The target is a bacterial acylphosphatase: MTDRTARRLRIHGRVQGVWFRAWTLETAQALGLDGWVRNRTDGTVEALAVGTPDDIEKLIAACHEGPPAAKVVRIEVEEAKGIVPRGFTKKPTV

The starting binder is a nanobody: DVQLVESGGGLVQAGGSLRLSCAASGFTLGDYAAYWGRQAPGKGREWVSGISQDGGILYYASSVKGRFTISRDNAKNTLYLQMNNLKPEDTALYYCATAERLIPRSDDDFKYWGQGTQVTVSS

The site has a helical part, including target Asp54, Glu57, Ile60 and His64, and a strand running from target Arg74 to Glu79. The binder's CDR2 pairs with that strand, backbone to backbone, while its CDR3 brings arginines and hydrophobic side chains to the helix. Numbering is sequential along each chain and follows no antibody scheme. All structures and outcomes here are computed, with each mutation's effect inferred from a predicted interface rather than measured.

Problem: Is Gly56Asp/Arg101Ser harmful or helpful to the binder?

Solution: Very harmful, the prediction suggests. Binder Gly56 in CDR2 hydrogen-bonds to the backbone of target Ile75, and Arg101 in CDR3 forms salt bridges with target Asp54 and Glu57. The candidate cannot be placed reliably. Losing a positive charge and adding a negative one probably suits this acidic site poorly, though the effects cannot be separated.

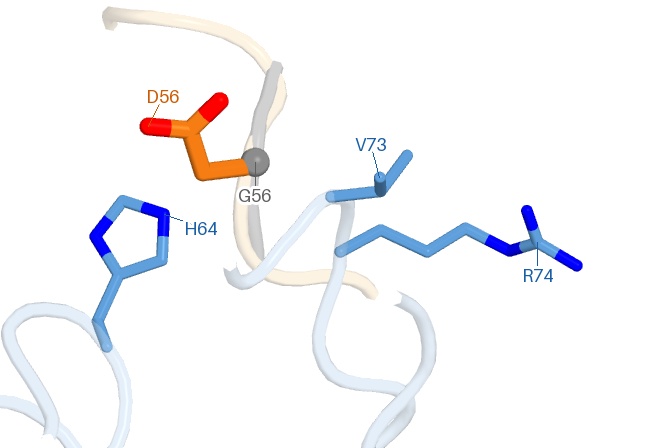
Gly56Asp overlaid on the earlier pose near target His64, Val73 and Arg74, with the old residue gray, the new orange and the target blue. Each close-up shows one of several predicted models, with close polar atoms joined by dashes; the text goes by what most predictions agree on, which may be fewer bonds.

Problem: Any binding penalty from Asp54Tyr?

Solution: Yes, a large predicted penalty. The binder's Asp54, in CDR2, only grazes target His64, yet with tyrosine no dependable pose emerges. So slight a contact does not explain the loss.

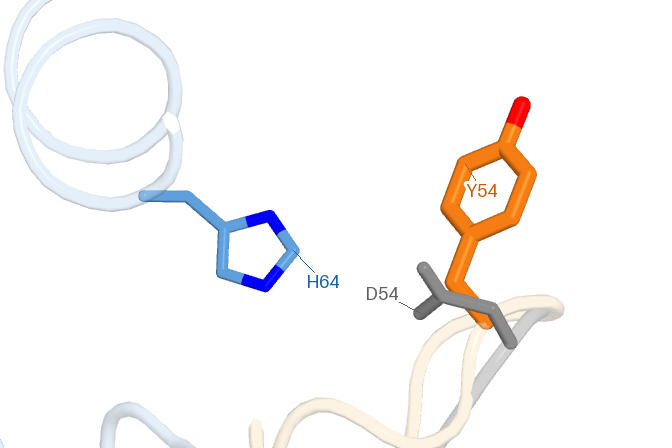
Binder Asp54Tyr overlaid on the earlier pose, beside target His64.

Problem: Does Leu102Asn/Arg105Tyr lose or gain affinity?

Solution: It loses a great deal of predicted affinity. In CDR3, Leu102 rests against target Glu57 and Ile60, while Arg105 pairs with target Asp3 and Asp54. Giving up both a hydrophobic side chain and a charge may be why the candidate's placement is uncertain.

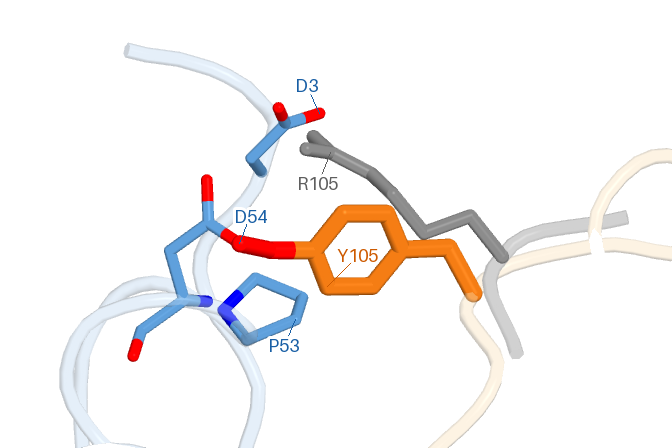
Arg105Tyr with target Asp3, Pro53 and Asp54.

Problem: Does Tyr59Val/Glu100Gln retain less affinity than the starting design?

Solution: No, it is predicted to hold more, and both mutations are carried forward. Binder Tyr59 lies against target Glu78 and Glu79, whereas valine, a good strand former, meets target Val77. Binder position 100 makes no lasting contact either way, but removing its charge may help near an acidic surface. Elsewhere, binder Ile57 reaches target Ile75, and binder Ile103 replaces Leu102 against target Ile60. Either mutation could be responsible.

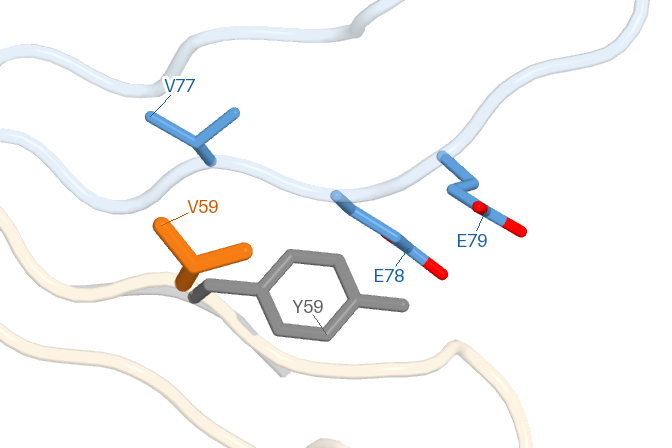
Tyr59Val with target Val77, Glu78 and Glu79.

Problem: After Asp54Thr/Ile103Tyr, does the binder attach better than before?

Solution: No, it is expected to attach far less well, with no convincing pose. Binder Ile103 fits against target Pro53 and Ile60, where tyrosine may be too bulky. However, replacing binder Asp54 has already proved costly alone, so the blame is unclear.

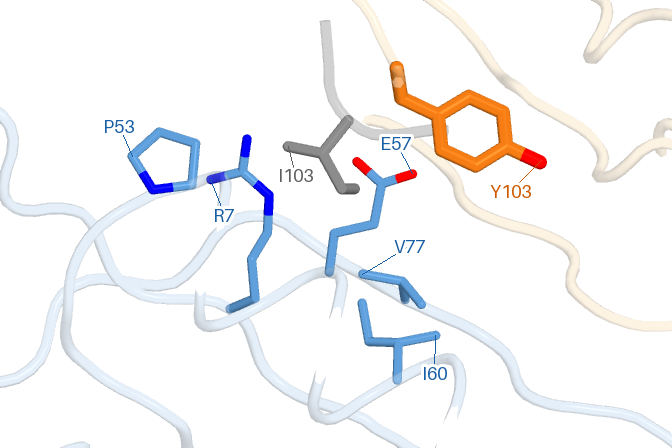
Ile103Tyr overlaid on the earlier pose, near target Pro53, Glu57 and Ile60.

Problem: Would adopting Ile57Val/Val59Tyr/Pro104Ile improve on the best design so far?

Solution: No, it is a predicted setback. Binder Val57 keeps target Ile60 and Ile75 but loses His64. The restored Tyr59 touches target Val77 through Glu79 and hydrogen-bonds to Glu79, so added contacts do not guarantee a better design. Binder position 104 stays free of steady contact, although losing proline could loosen CDR3.

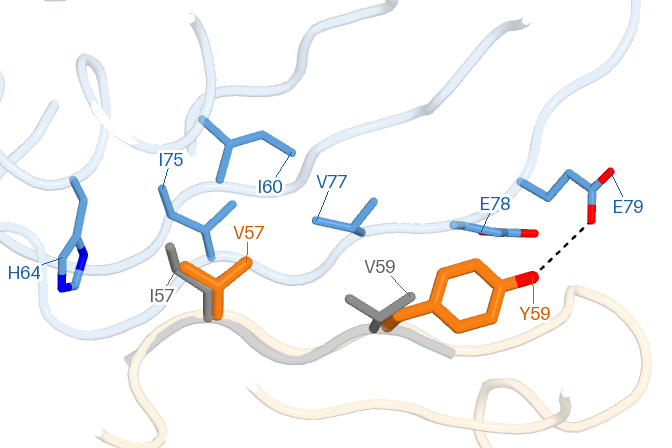
Ile57Val and Val59Tyr with target Ile60, His64, Ile75 and Val77 through Glu79.

Problem: Is Gly56Leu/Ile57Leu/Leu102Val harmful or helpful?

Solution: Very harmful, as modelled. Binder Gly56 and Leu102 make backbone hydrogen bonds to target Ile75 and Glu57 respectively, and binder Ile57 nestles among target Ile60, His64 and Ile75. The candidate finds no clear position. Leucine may crowd the strand pairing where glycine fits, but no mutation is isolated here.

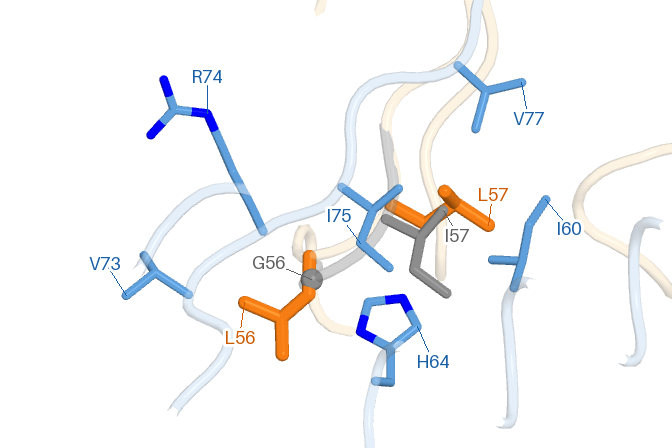
Gly56Leu and Ile57Leu with target Ile60, His64, Arg74 and Ile75.

Problem: Any binding penalty from Leu58Ser?

Solution: Yes, a heavy one is computed. Binder Leu58 pairs with the backbone of target Ile75 and Val77. Serine has the same backbone atoms, yet the pose becomes unreliable, which suggests that leucine's side chain helps hold this stretch of CDR2 in shape.

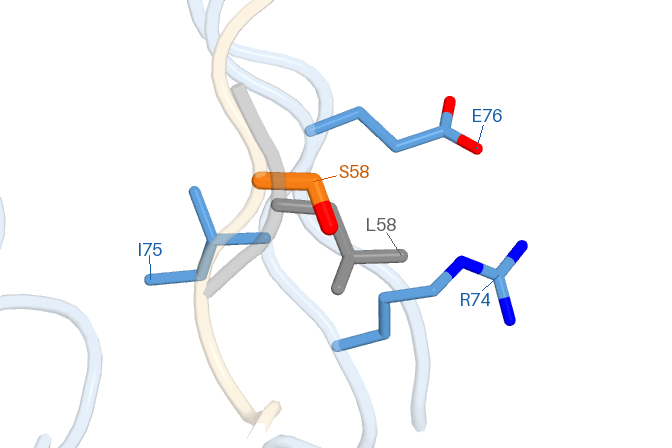
Leu58Ser with target Arg74, Ile75 and Glu76.

Problem: Does Leu102Lys lose or gain affinity relative to the best design so far?

Solution: Its predicted affinity falls sharply. Binder Leu102 hydrogen-bonds through its backbone to target Glu57, so lysine might seem a natural partner for that acid. Yet no trustworthy complex results, perhaps because nearby target Ile60 favors a hydrophobic neighbor.

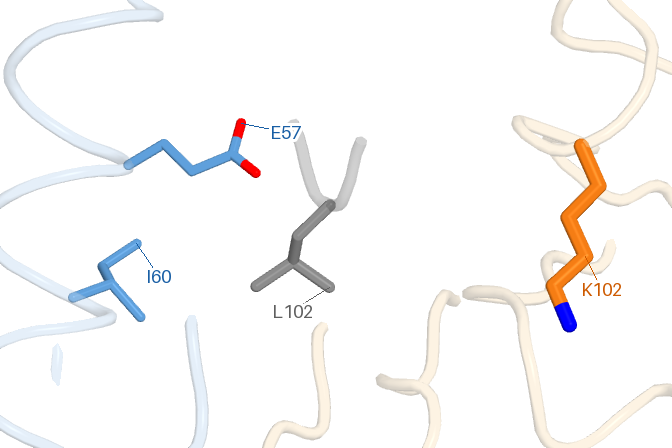
Leu102Lys overlaid on the earlier pose, beside target Glu57 and Ile60.

Problem: Does Ile57Val alone retain less affinity than the best design so far?

Solution: No, it holds more in the prediction, and the mutation is kept. Valine touches target Ile60, His64 and Ile75 just as isoleucine does, so the contacts do not explain the gain; the smaller branch may simply fit more easily. The earlier setback containing Ile57Val therefore probably reflects its companion mutations, or the combination.

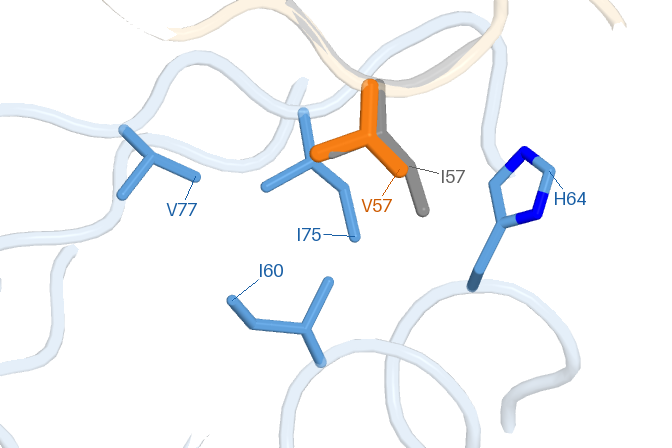
Ile57Val with target Ile60, His64, Ile75 and Val77.

Problem: After Leu102Gly, does the binder attach better?

Solution: No, modelled attachment is far poorer, and the pose is uncertain. Glycine could in principle keep the backbone bond to target Glu57. Since both lysine and glycine fare badly, leucine's hydrophobic bulk probably matters, perhaps by supporting the loop.

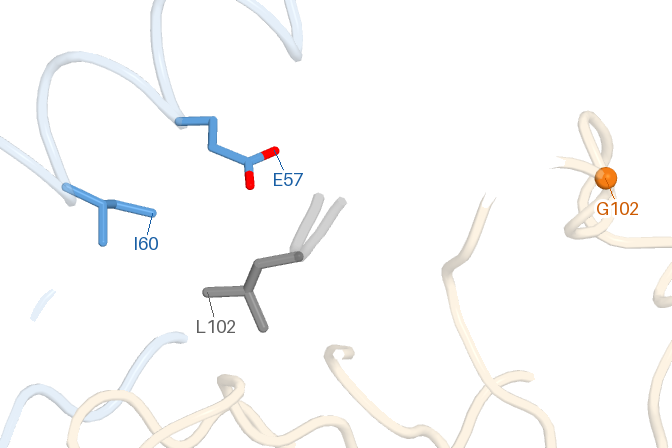
Leu102Gly overlaid on the earlier pose, beside target Glu57 and Ile60.

Problem: Would switching to Ile103Leu improve our binder?

Solution: No, it is predicted to be a lateral change, and isoleucine stays. Leucine keeps target Arg7 and Glu57, including the backbone hydrogen bond, but trades target Pro53 and Ile60 for Ile56. Binder Leu102 settles against target Glu57 and Ile60, and binder Arg105 gains a salt bridge to target Asp54. These shifts apparently balance out.

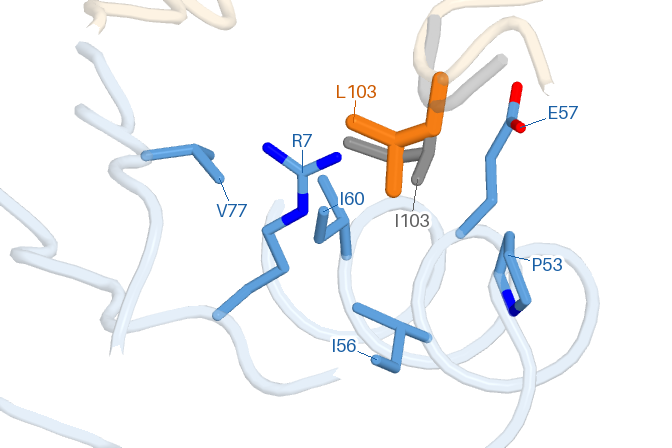
Ile103Leu with target Arg7, Pro53, Ile56, Glu57 and Ile60.

Problem: Is Gly56Asn/Leu102Ile/Arg105Asp harmful or helpful?

Solution: Very harmful, by prediction, leaving no credible pose. The mutations alter binder residues that bond through their backbones to target Ile75 and Glu57, along with Arg105, which leans on target Pro53. Repulsion between the new aspartate and target Asp54 is plausible, though any of the three could contribute.

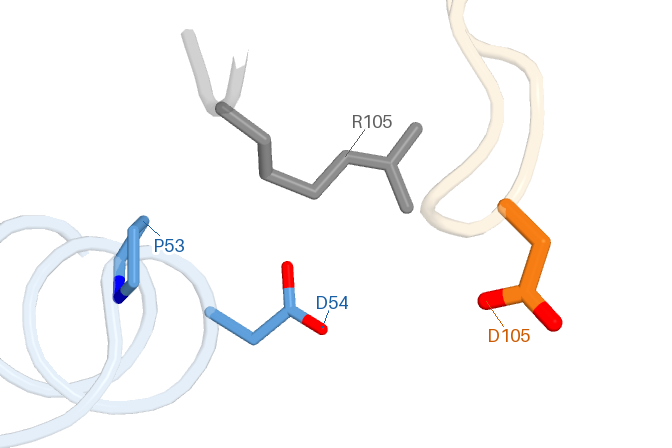
Arg105Asp overlaid on the earlier pose, near target Pro53 and Asp54.

Problem: Any binding penalty from Ala33Val/Val57Thr/Ile103Leu?

Solution: None; it is a predicted bonus, and all three are kept. Binder Thr57, shaped like valine but bearing a hydroxyl, stays against target Ile60, gives up Ile75 and hydrogen-bonds to His64. Binder Leu103 again meets target Arg7, Ile56 and Glu57, while position 33 in CDR1 has no steady contact before or after. Binder Leu58 gains packing with target Glu76, and Leu102 with target Glu57 and Ile60. Since Ile103Leu alone is neutral, the gain probably needs at least one of the other mutations.

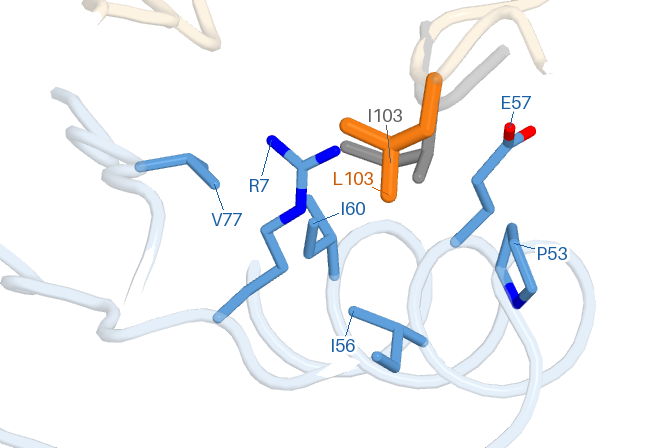
Ile103Leu among target Arg7, Pro53, Ile56, Glu57 and Ile60.

Problem: Does Leu103Ala/Arg105Thr lose or gain affinity?

Solution: It loses much of its computed affinity and has no settled placement. Alanine is probably too short to replace leucine against target Arg7, Ile56 and Glu57, and threonine cannot reproduce arginine's salt bridges to target Asp3 and Asp54. Either loss might suffice.

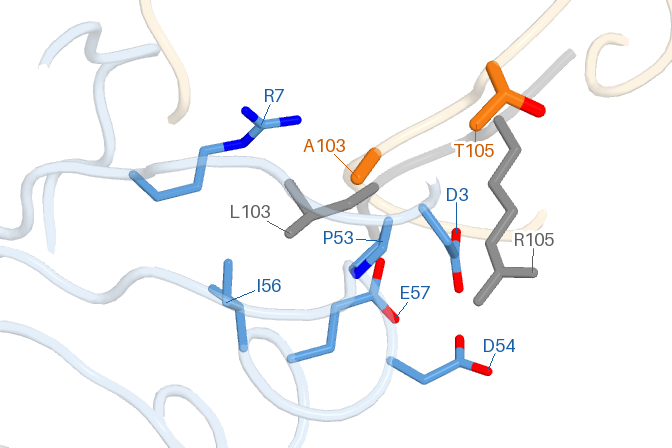
Leu103Ala and Arg105Thr with target Asp3, Arg7, Asp54, Ile56 and Glu57.

Problem: Does Arg101Tyr/Leu102Lys retain less affinity than the best design so far?

Solution: Yes, far less is predicted, and its position is unresolved. Tyrosine removes the charge that pairs with target Asp54 and Glu57. Lysine replaces the leucine lying against target Glu57 and Ile60, a change already damaging alone, so the cost of losing binder Arg101 remains unknown.

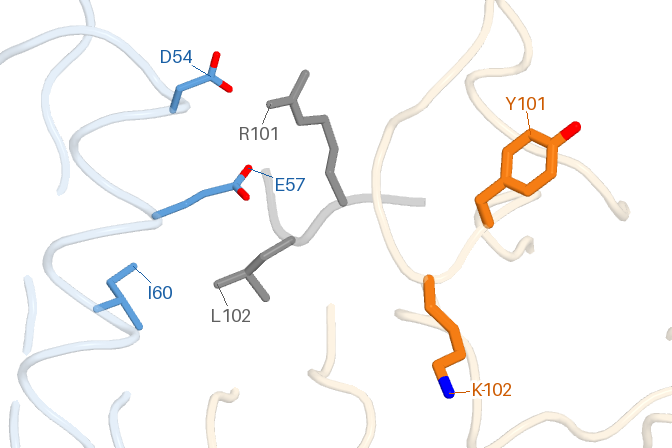
Arg101Tyr and Leu102Lys overlaid on the earlier pose, near target Asp54, Glu57 and Ile60.

The best design overall carries Ala33Val/Ile57Thr/Tyr59Val/Glu100Gln/Ile103Leu. Its interface is confidently modelled, and it is predicted to bind far better than the start.

Its sequence is: DVQLVESGGGLVQAGGSLRLSCAASGFTLGDYVAYWGRQAPGKGREWVSGISQDGGTLVYASSVKGRFTISRDNAKNTLYLQMNNLKPEDTALYYCATAQRLLPRSDDDFKYWGQGTQVTVSS

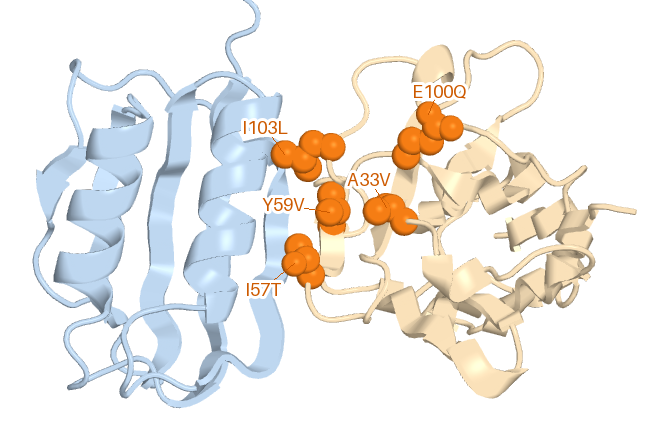
The whole final complex, with the target pale blue, the binder pale orange and side chains that differ from the start as orange spheres.

What, then, does this target want? Along its strand, the predictions favor backbone pairing from binder Gly56, Leu58 and Tyr60 to target Ile75 and Val77, with leucine retained at 58. They favor a small branched residue at binder position 57, valine or threonine, facing target Ile60 and His64. Binder Val59 and Gln100 are supported only as a pair.

At the helix, they favor hydrophobic residues flanked by positive charges: binder Leu102 and leucine or isoleucine at 103, with Arg101 and Arg105 reaching target Asp3, Asp54 and Glu57.

The clearest things to avoid in the binder are serine at 58, lysine or glycine at 102, and tyrosine at 54. Replacing Gly56 or either arginine, or putting alanine or tyrosine at 103, also looks unfavorable, though that evidence comes only from combined mutations.